# Designing a minibinder against phosphoglycerate mutase

The target is the 2,3-diphosphoglycerate-dependent phosphoglycerate mutase from Thioalkalivibrio. Its binding site combines a largely helical surface with neighbouring loops, and the binder, a 66-residue miniprotein, meets it with its first helix, fourth helix and C-terminal tail.

Target sequence: MTAAARIGLLRHGETTGTGFRGRGCDDPLTPEGERAMRAAFESSGEWDRVVCSPLQRCRLPAEGFARAAGIPVQCDPRLQELHFGDWEGRTAEQLMCDDAEALGRFWQDPFGYPPPNGEDLGRFRDRVLAGWEQSVVAPGDRVLVVTHGGVIRLLRAYLEGWPLEKLLSIEVPLASLYVVEPGQREGVPS

Starting binder: MTRKEKREYIRFLRGFLRQQDAEIVEEIEAAGLSDDEEIEELERFILEKNPDAKNPYEAVDRAANS

Computed backbone of the complex, before any changes:
Amino acid sequence: MTAAARIGLLRHGETTGTGFRGRGCDDPLTPEGERAMRAAFESSGEWDRVVCSPLQRCRLPAEGFARAAGIPVQCDPRLQELHFGDWEGRTAEQLMCDDAEALGRFWQDPFGYPPPNGEDLGRFRDRVLAGWEQSVVAPGDRVLVVTHGGVIRLLRAYLEGWPLEKLLSIEVPLASLYVVEPGQREGVPS
Amino acid sequence: MTRKEKREYIRFLRGFLRQQDAEIVEEIEAAGLSDDEEIEELERFILEKNPDAKNPYEAVDRAANS
């Protein structure tokens, strides 16, 4: 009999950049972000392996923890944040000057109005779910996933049966850990 | 702010707040407020729901900083 998988979803901590920071930005953690990640790892329990986004805000703390714990770490590019396209590196205030209508529409309907030249949310969903199924879900493993706010929102929506239209309403604080309950790993029944 | 700029800002504030609480946005929209009054109400609720943010732009930036 295979023991149920235990999966933790950990969002990276504070970074040096602000605003829309997706797959197109590779900002490092601040010292406070690094401290928050260490505290989150220390209180997270025990794990058999780590899977992370290759972006340094996720990868570096994941590698440090895995080395200290003596467990393997694997990067999966499918767990990177949404690419925000033209908005990468921009703040909401800057966008209100340049692209106010598009910004308003995105928050109202992110599937219908993605960031200009950005990643389609359907393709984002498909790659994240593929990474989840192929790199994370495994019988008997305790897996810690170090990734991004958008990725965790999507996975939680999938696992808890939220309509994807409500994706942006799911709160995922920086450096927060969400532990997937036994039996949730396969998502919403068809 | 010009009238156009206020309308754009209201759209931004409504869009963001609606994701957090659509019912509050519906109530504000139904209240018949002036643009300035609506901006004040939308900003107040956004800051209430995002206590770590100093202003609505920061609330969005923190939500978007992924």

All structures and binding effects here are computed rather than measured, and they could be mistaken.

## 1. Y57Q

The binder's Tyr57, in the fourth helix, rests against the target's Ala92, Glu93 and Met96. Taken alone, the Y57Q variant is predicted to bind far less tightly than the starting design. No reliable binding arrangement emerges, so there are no new contacts to read. Glutamine probably cannot stand in for the broad aromatic surface, and Tyr57 stays.

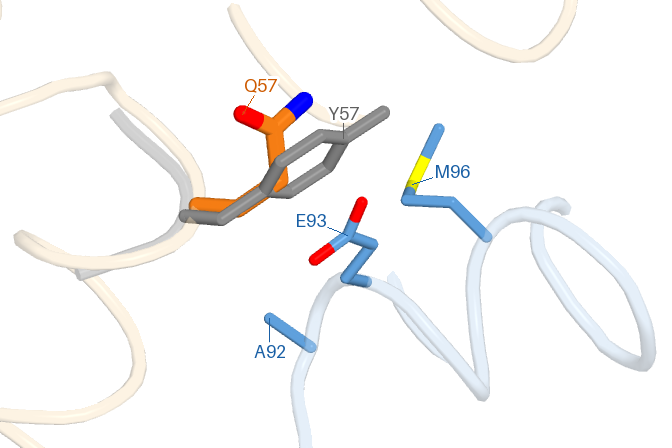
Y57Q beside the target's Ala92, Glu93 and Met96, with the old side chain gray, the new one orange and target residues blue. Throughout, dashed lines are the polar contacts of just the one model drawn; only those that persist from model to model count as bonds in the text.

## 2. E8H

Glu8, in the binder's first helix, lies against the target's Ala100. Once E8H is made, the binder is expected to grip more tightly. Histidine touches the same alanine, so the contacts do not explain the gain, though removing a negative charge near the target's Glu101 may help. This becomes the best design so far.

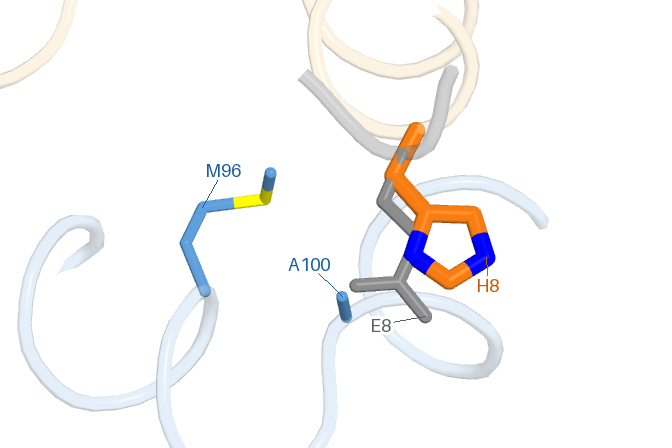
E8H with the target's Met96 and Ala100.

## 3. Y9H and Q19A

Both replacements fall in the first helix. The binder's Tyr9 touches the target's Met96, while its Gln19 hydrogen-bonds to the backbone of the target's Trp107 and contacts Trp107, Pro110 and Leu168. The variant is predicted to be strongly affinity-lowering. His9 still reaches Met96, but Ala19 only grazes the target and makes no hydrogen bond, and the binder's His8 and Phe12 also lose contacts. Either replacement could be responsible, and neither is kept.

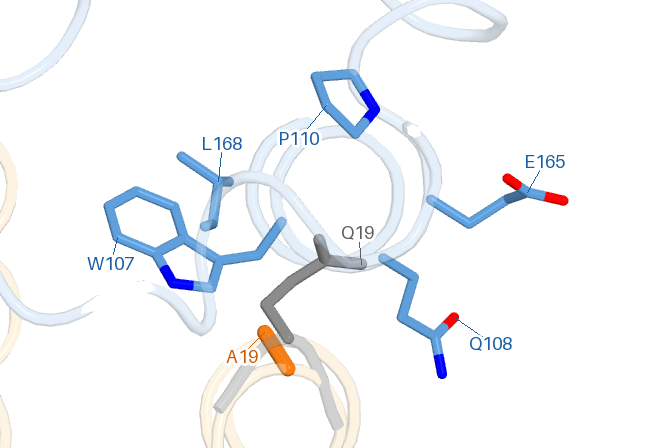
Q19A with the target's Trp107, Pro110 and Leu168.

## 4. F16W

The binder's Phe16, also in the first helix, sits against the target's Trp107. Grafting F16W onto the best design so far greatly loosens its modelled grip. Tryptophan still meets Trp107, but the binder's Tyr9 loses the target's Met96 and its Gln19 loses Pro110. The larger ring may push the helix out of position, and it is dropped.

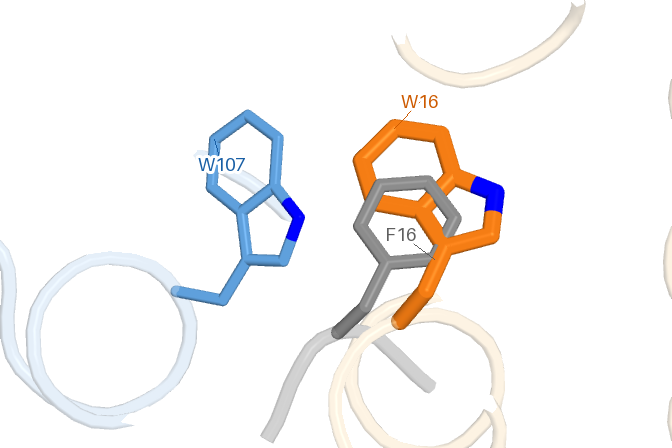
F16W beside the target's Trp107.

## 5. F16Y

Here the same phenylalanine, lying against the target's Trp107, gains a hydroxyl. The thing to know about F16Y is that it sharply weakens the predicted interaction. The ring keeps its contact, and the binder's Arg11 gains a salt bridge to the target's Glu101, but the binder's Phe12 and Gln19 lose packing. As with tryptophan, a larger, more polar side chain seems to fit poorly, so Phe16 stays.

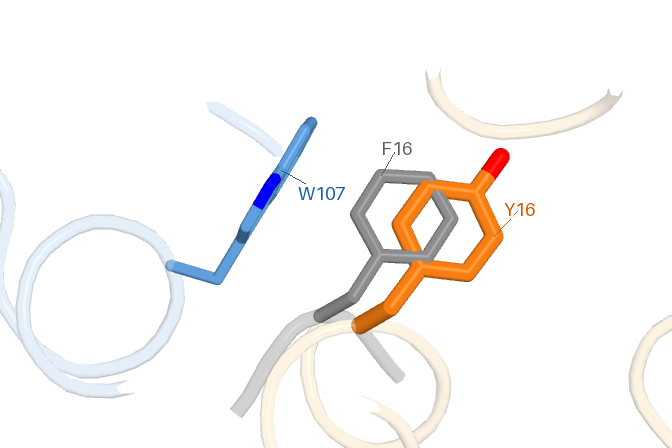
F16Y beside the target's Trp107.

## 6. Q20L

The binder's Gln20, farther along the first helix, only brushes the target's Leu168 and Ser169. By prediction, the Q20L variant may well bind more tightly than the best design so far. Leucine settles against Leu168, plausibly turning a marginal polar contact into a useful hydrophobic one. Q20L is carried forward alongside E8H.

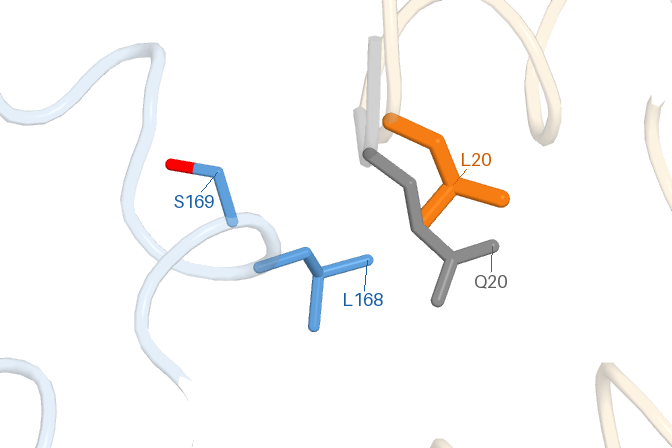
Q20L with the target's Leu168 and Ser169.

## 7. F16Y alongside Leu20

With Leu20 present, the binder's Phe16 touches both Trp107 and Leu168 on the target. Once F16Y is made in this setting, the binder is expected to grip more loosely, though the drop is smaller than before. Tyrosine keeps both partners, so the contacts offer no explanation. Its hydroxyl may be costly to bury among nonpolar groups, and Phe16 is again retained.

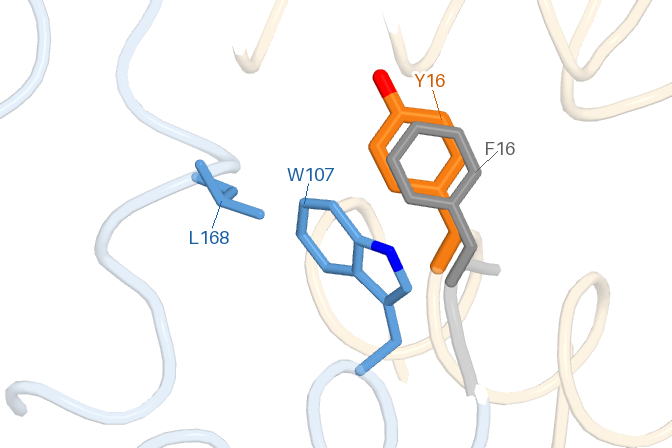
F16Y with the target's Trp107 and Leu168.

## 8. F12R

The binder's Phe12 reaches from the first helix to the target's Ala92, Met96, Leu103 and Trp107. F12R is predicted to be severely affinity-lowering. The binder shifts, leaving Arg12 against the target's Met96 and Cys97 while its own Phe16 moves onto Met96, Leu103 and Gly104. The binder's Gln19 loses its hydrogen bond too. This hydrophobic patch probably cannot accommodate a charge, and the replacement is discarded.

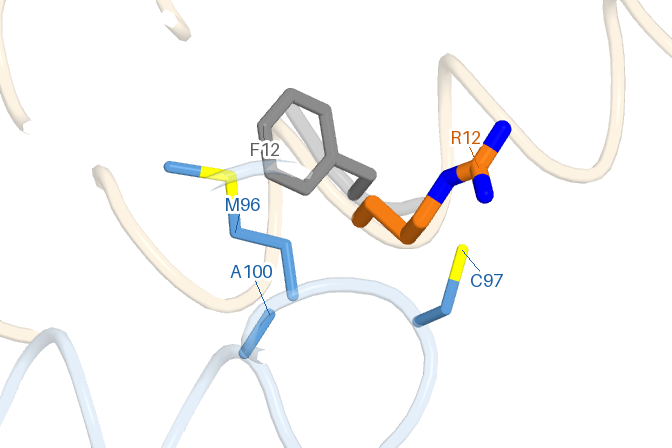
F12R with the target's Met96, Cys97 and Ala100, the old binder laid onto the new pose.

## 9. Q19N and Y57R

The binder's Gln19 hydrogen-bonds to the target's Trp107 backbone, and its Tyr57 covers the target's Ala92, Glu93 and Met96. Grafting both replacements onto the best design so far greatly loosens the computed grip. The binder has no dependable placement on the target. Asparagine may be too short for the bond and arginine a poor substitute for the ring, but their effects cannot be separated. Neither is kept.

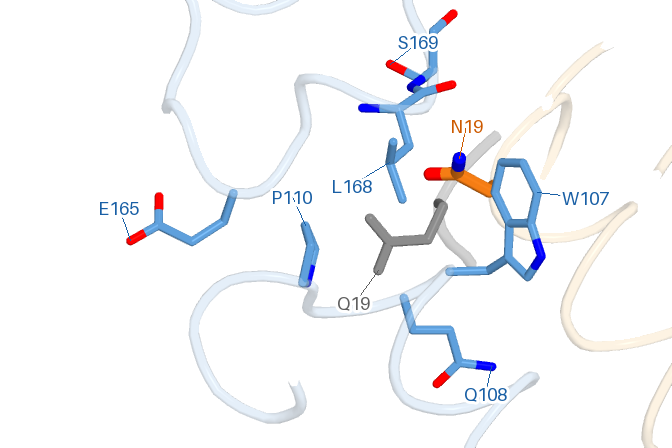
Q19N with the target's Trp107, Pro110 and Leu168.

## 10. Y57F and D61E

In the binder's fourth helix, Tyr57 contacts the target's Ala92, Glu93 and Met96, while Asp61 touches the target's Gly19 and Thr91 and hydrogen-bonds to the Ala92 backbone. Together, these conservative replacements markedly weaken the predicted interaction. Phe57 keeps its partners, and Glu61 even adds a bond to the target's Gly19 backbone, but the binder's Phe12 and Val60 both lose the target's Ala92. The longer acid or the missing hydroxyl may unsettle the packing. Both replacements are set aside.

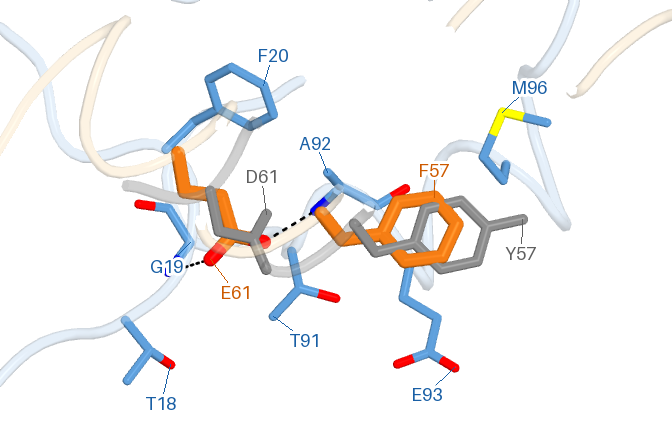
Y57F and D61E with the target's Gly19, Thr91, Ala92, Glu93 and Met96.

## 11. G15Y

The binder's Gly15, in the first helix, scarcely reaches the target's Trp107 and Gln108. Taken alone, G15Y is expected to bind much less tightly than the best design so far. Tyrosine contacts the target's Gly104 and Gln108, but the binder's Gln19 loses packing against Trp107 and Pro110, and its Phe12 loses Ala92. The ring may act as a wedge where the helices need to lie close, so glycine stays.

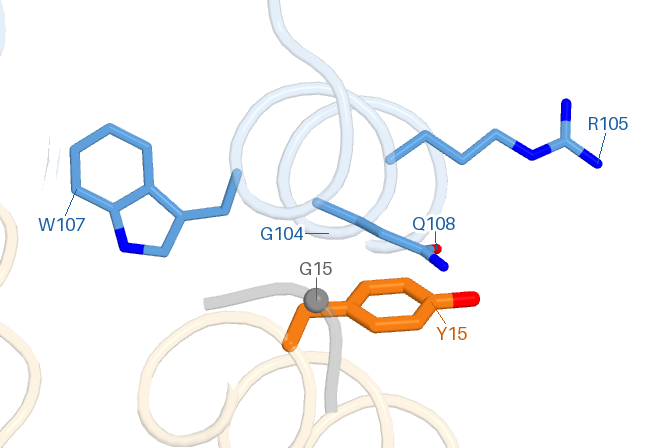
G15Y with the target's Gly104, Trp107 and Gln108.

## 12. Q19L

This variant changes only the binder's Gln19, with its hydrogen bond to the target's Trp107 backbone and its contacts with Trp107, Pro110 and Leu168. Once Q19L is made, the modelled grip is far looser. Leucine still touches Trp107 and Leu168 but loses Pro110 and cannot form the bond. The amide therefore appears to matter, consistent with the earlier variants containing alanine or asparagine here. Gln19 is retained.

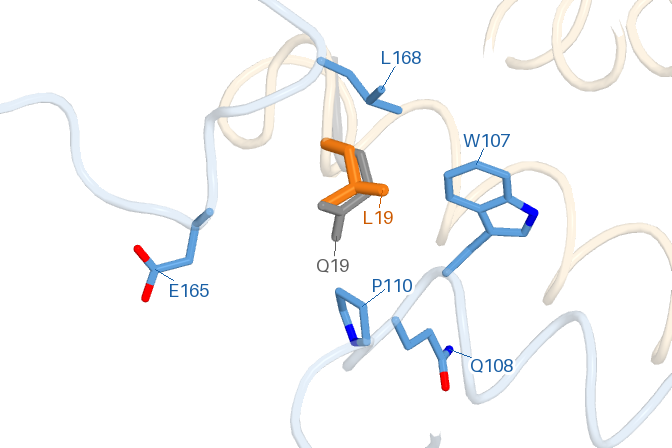
Q19L with the target's Trp107, Pro110 and Leu168.

## 13. S66A

Ser66 ends the binder's tail, touching the target's Glu81 and using its own backbone to hydrogen-bond with the target's His12 and Arg21. S66A is predicted to be roughly affinity-preserving. Alanine keeps these contacts and adds a backbone bond to the target's His148, suggesting that the hydroxyl is dispensable. With no clear gain, serine stays.

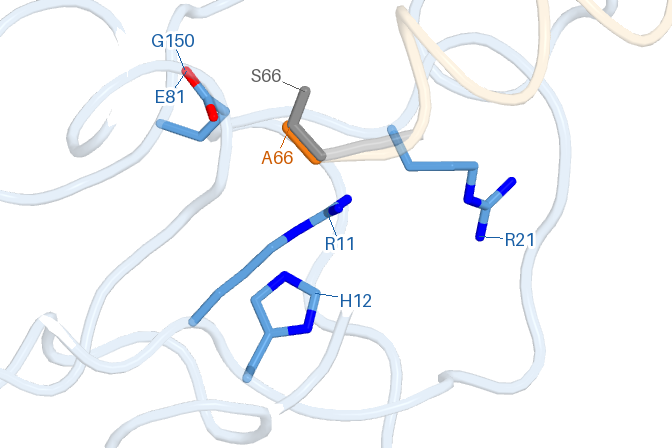
S66A with the target's His12, Arg21 and Glu81.

## 14. S66F

The same serine, beside the target's His12, Arg21 and Glu81, now becomes phenylalanine. Grafting S66F onto the best design so far greatly loosens its predicted grip. Phe66 contacts the target's Glu81, Phe84 and Gly150 and forms a backbone bond with Gly149, but the bonds to His12 and Arg21 disappear. The binder's Ala64 and Asn65 also lose Arg21. Since alanine is tolerated, bulk probably displaces the tail, and the replacement is dropped.

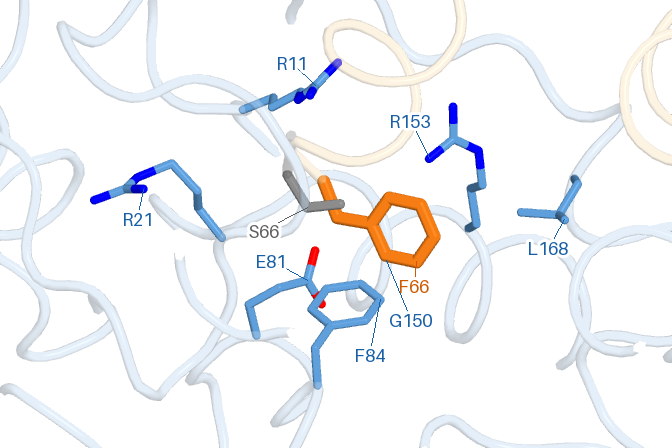
S66F with the target's Arg21, Glu81, Phe84 and Gly150.

## 15. H8F and R11F

In the binder's first helix, His8 touches the target's Ala100, while Arg11 only skims the target's Glu101, Gly104 and Gln108. The thing to know about this pair is that it strengthens the predicted interaction. Phe8 contacts Ala100 and Glu101. Phe11 lies across Gly104, Arg105 and Gln108, and its backbone hydrogen-bonds to Gln108, which also gains a bond from the binder's Arg18. The rings may cover this helix better, and removing a positive charge near the target's Arg105 may help. Neither replacement can be credited alone, and both are kept.

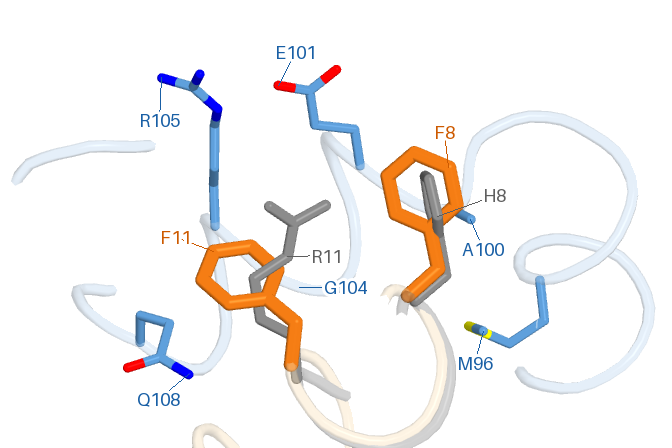
H8F and R11F with the target's Ala100, Glu101, Gly104, Arg105 and Gln108.

## What the predictions favor

The best design overall carries E8F, R11F and Q20L. It has a confidently modelled interface and is predicted to bind far more tightly than the starting design.

Final binder: MTRKEKRFYIFFLRGFLRQLDAEIVEEIEAAGLSDDEEIEELERFILEKNPDAKNPYEAVDRAANS

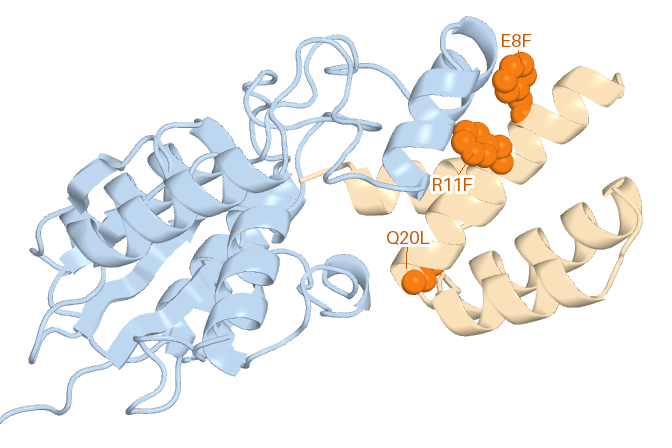
The final complex, with the target pale blue, the binder pale orange and side chains that differ from the start as orange spheres.

Along the binder's first helix, the predictions favor Phe12 and Phe16 against the target's hydrophobic surface of Met96, Leu103, Trp107 and Leu168. Next to them, binder position 19 needs an amide that reaches the target's Trp107 backbone, while position 20 prefers leucine against Leu168. Phenylalanines at binder positions 8 and 11, tested only as a pair, extend coverage over the target's helix from Ala100 to Gln108.

In the fourth helix, the predictions favor keeping Tyr57 over the target's Ala92, Glu93 and Met96. Asp61 is also best left in place, though it is never changed alone. The tail binds the target's loops largely through backbone hydrogen bonds and suits serine or alanine at position 66.

The replacements to avoid in the binder are a positive charge at position 12, bulk at 15 or 66, a larger or more polar ring at 16, and loss of the amide at 19 or the ring at 57. In these models, added contacts seldom pay when they disturb the ones already present.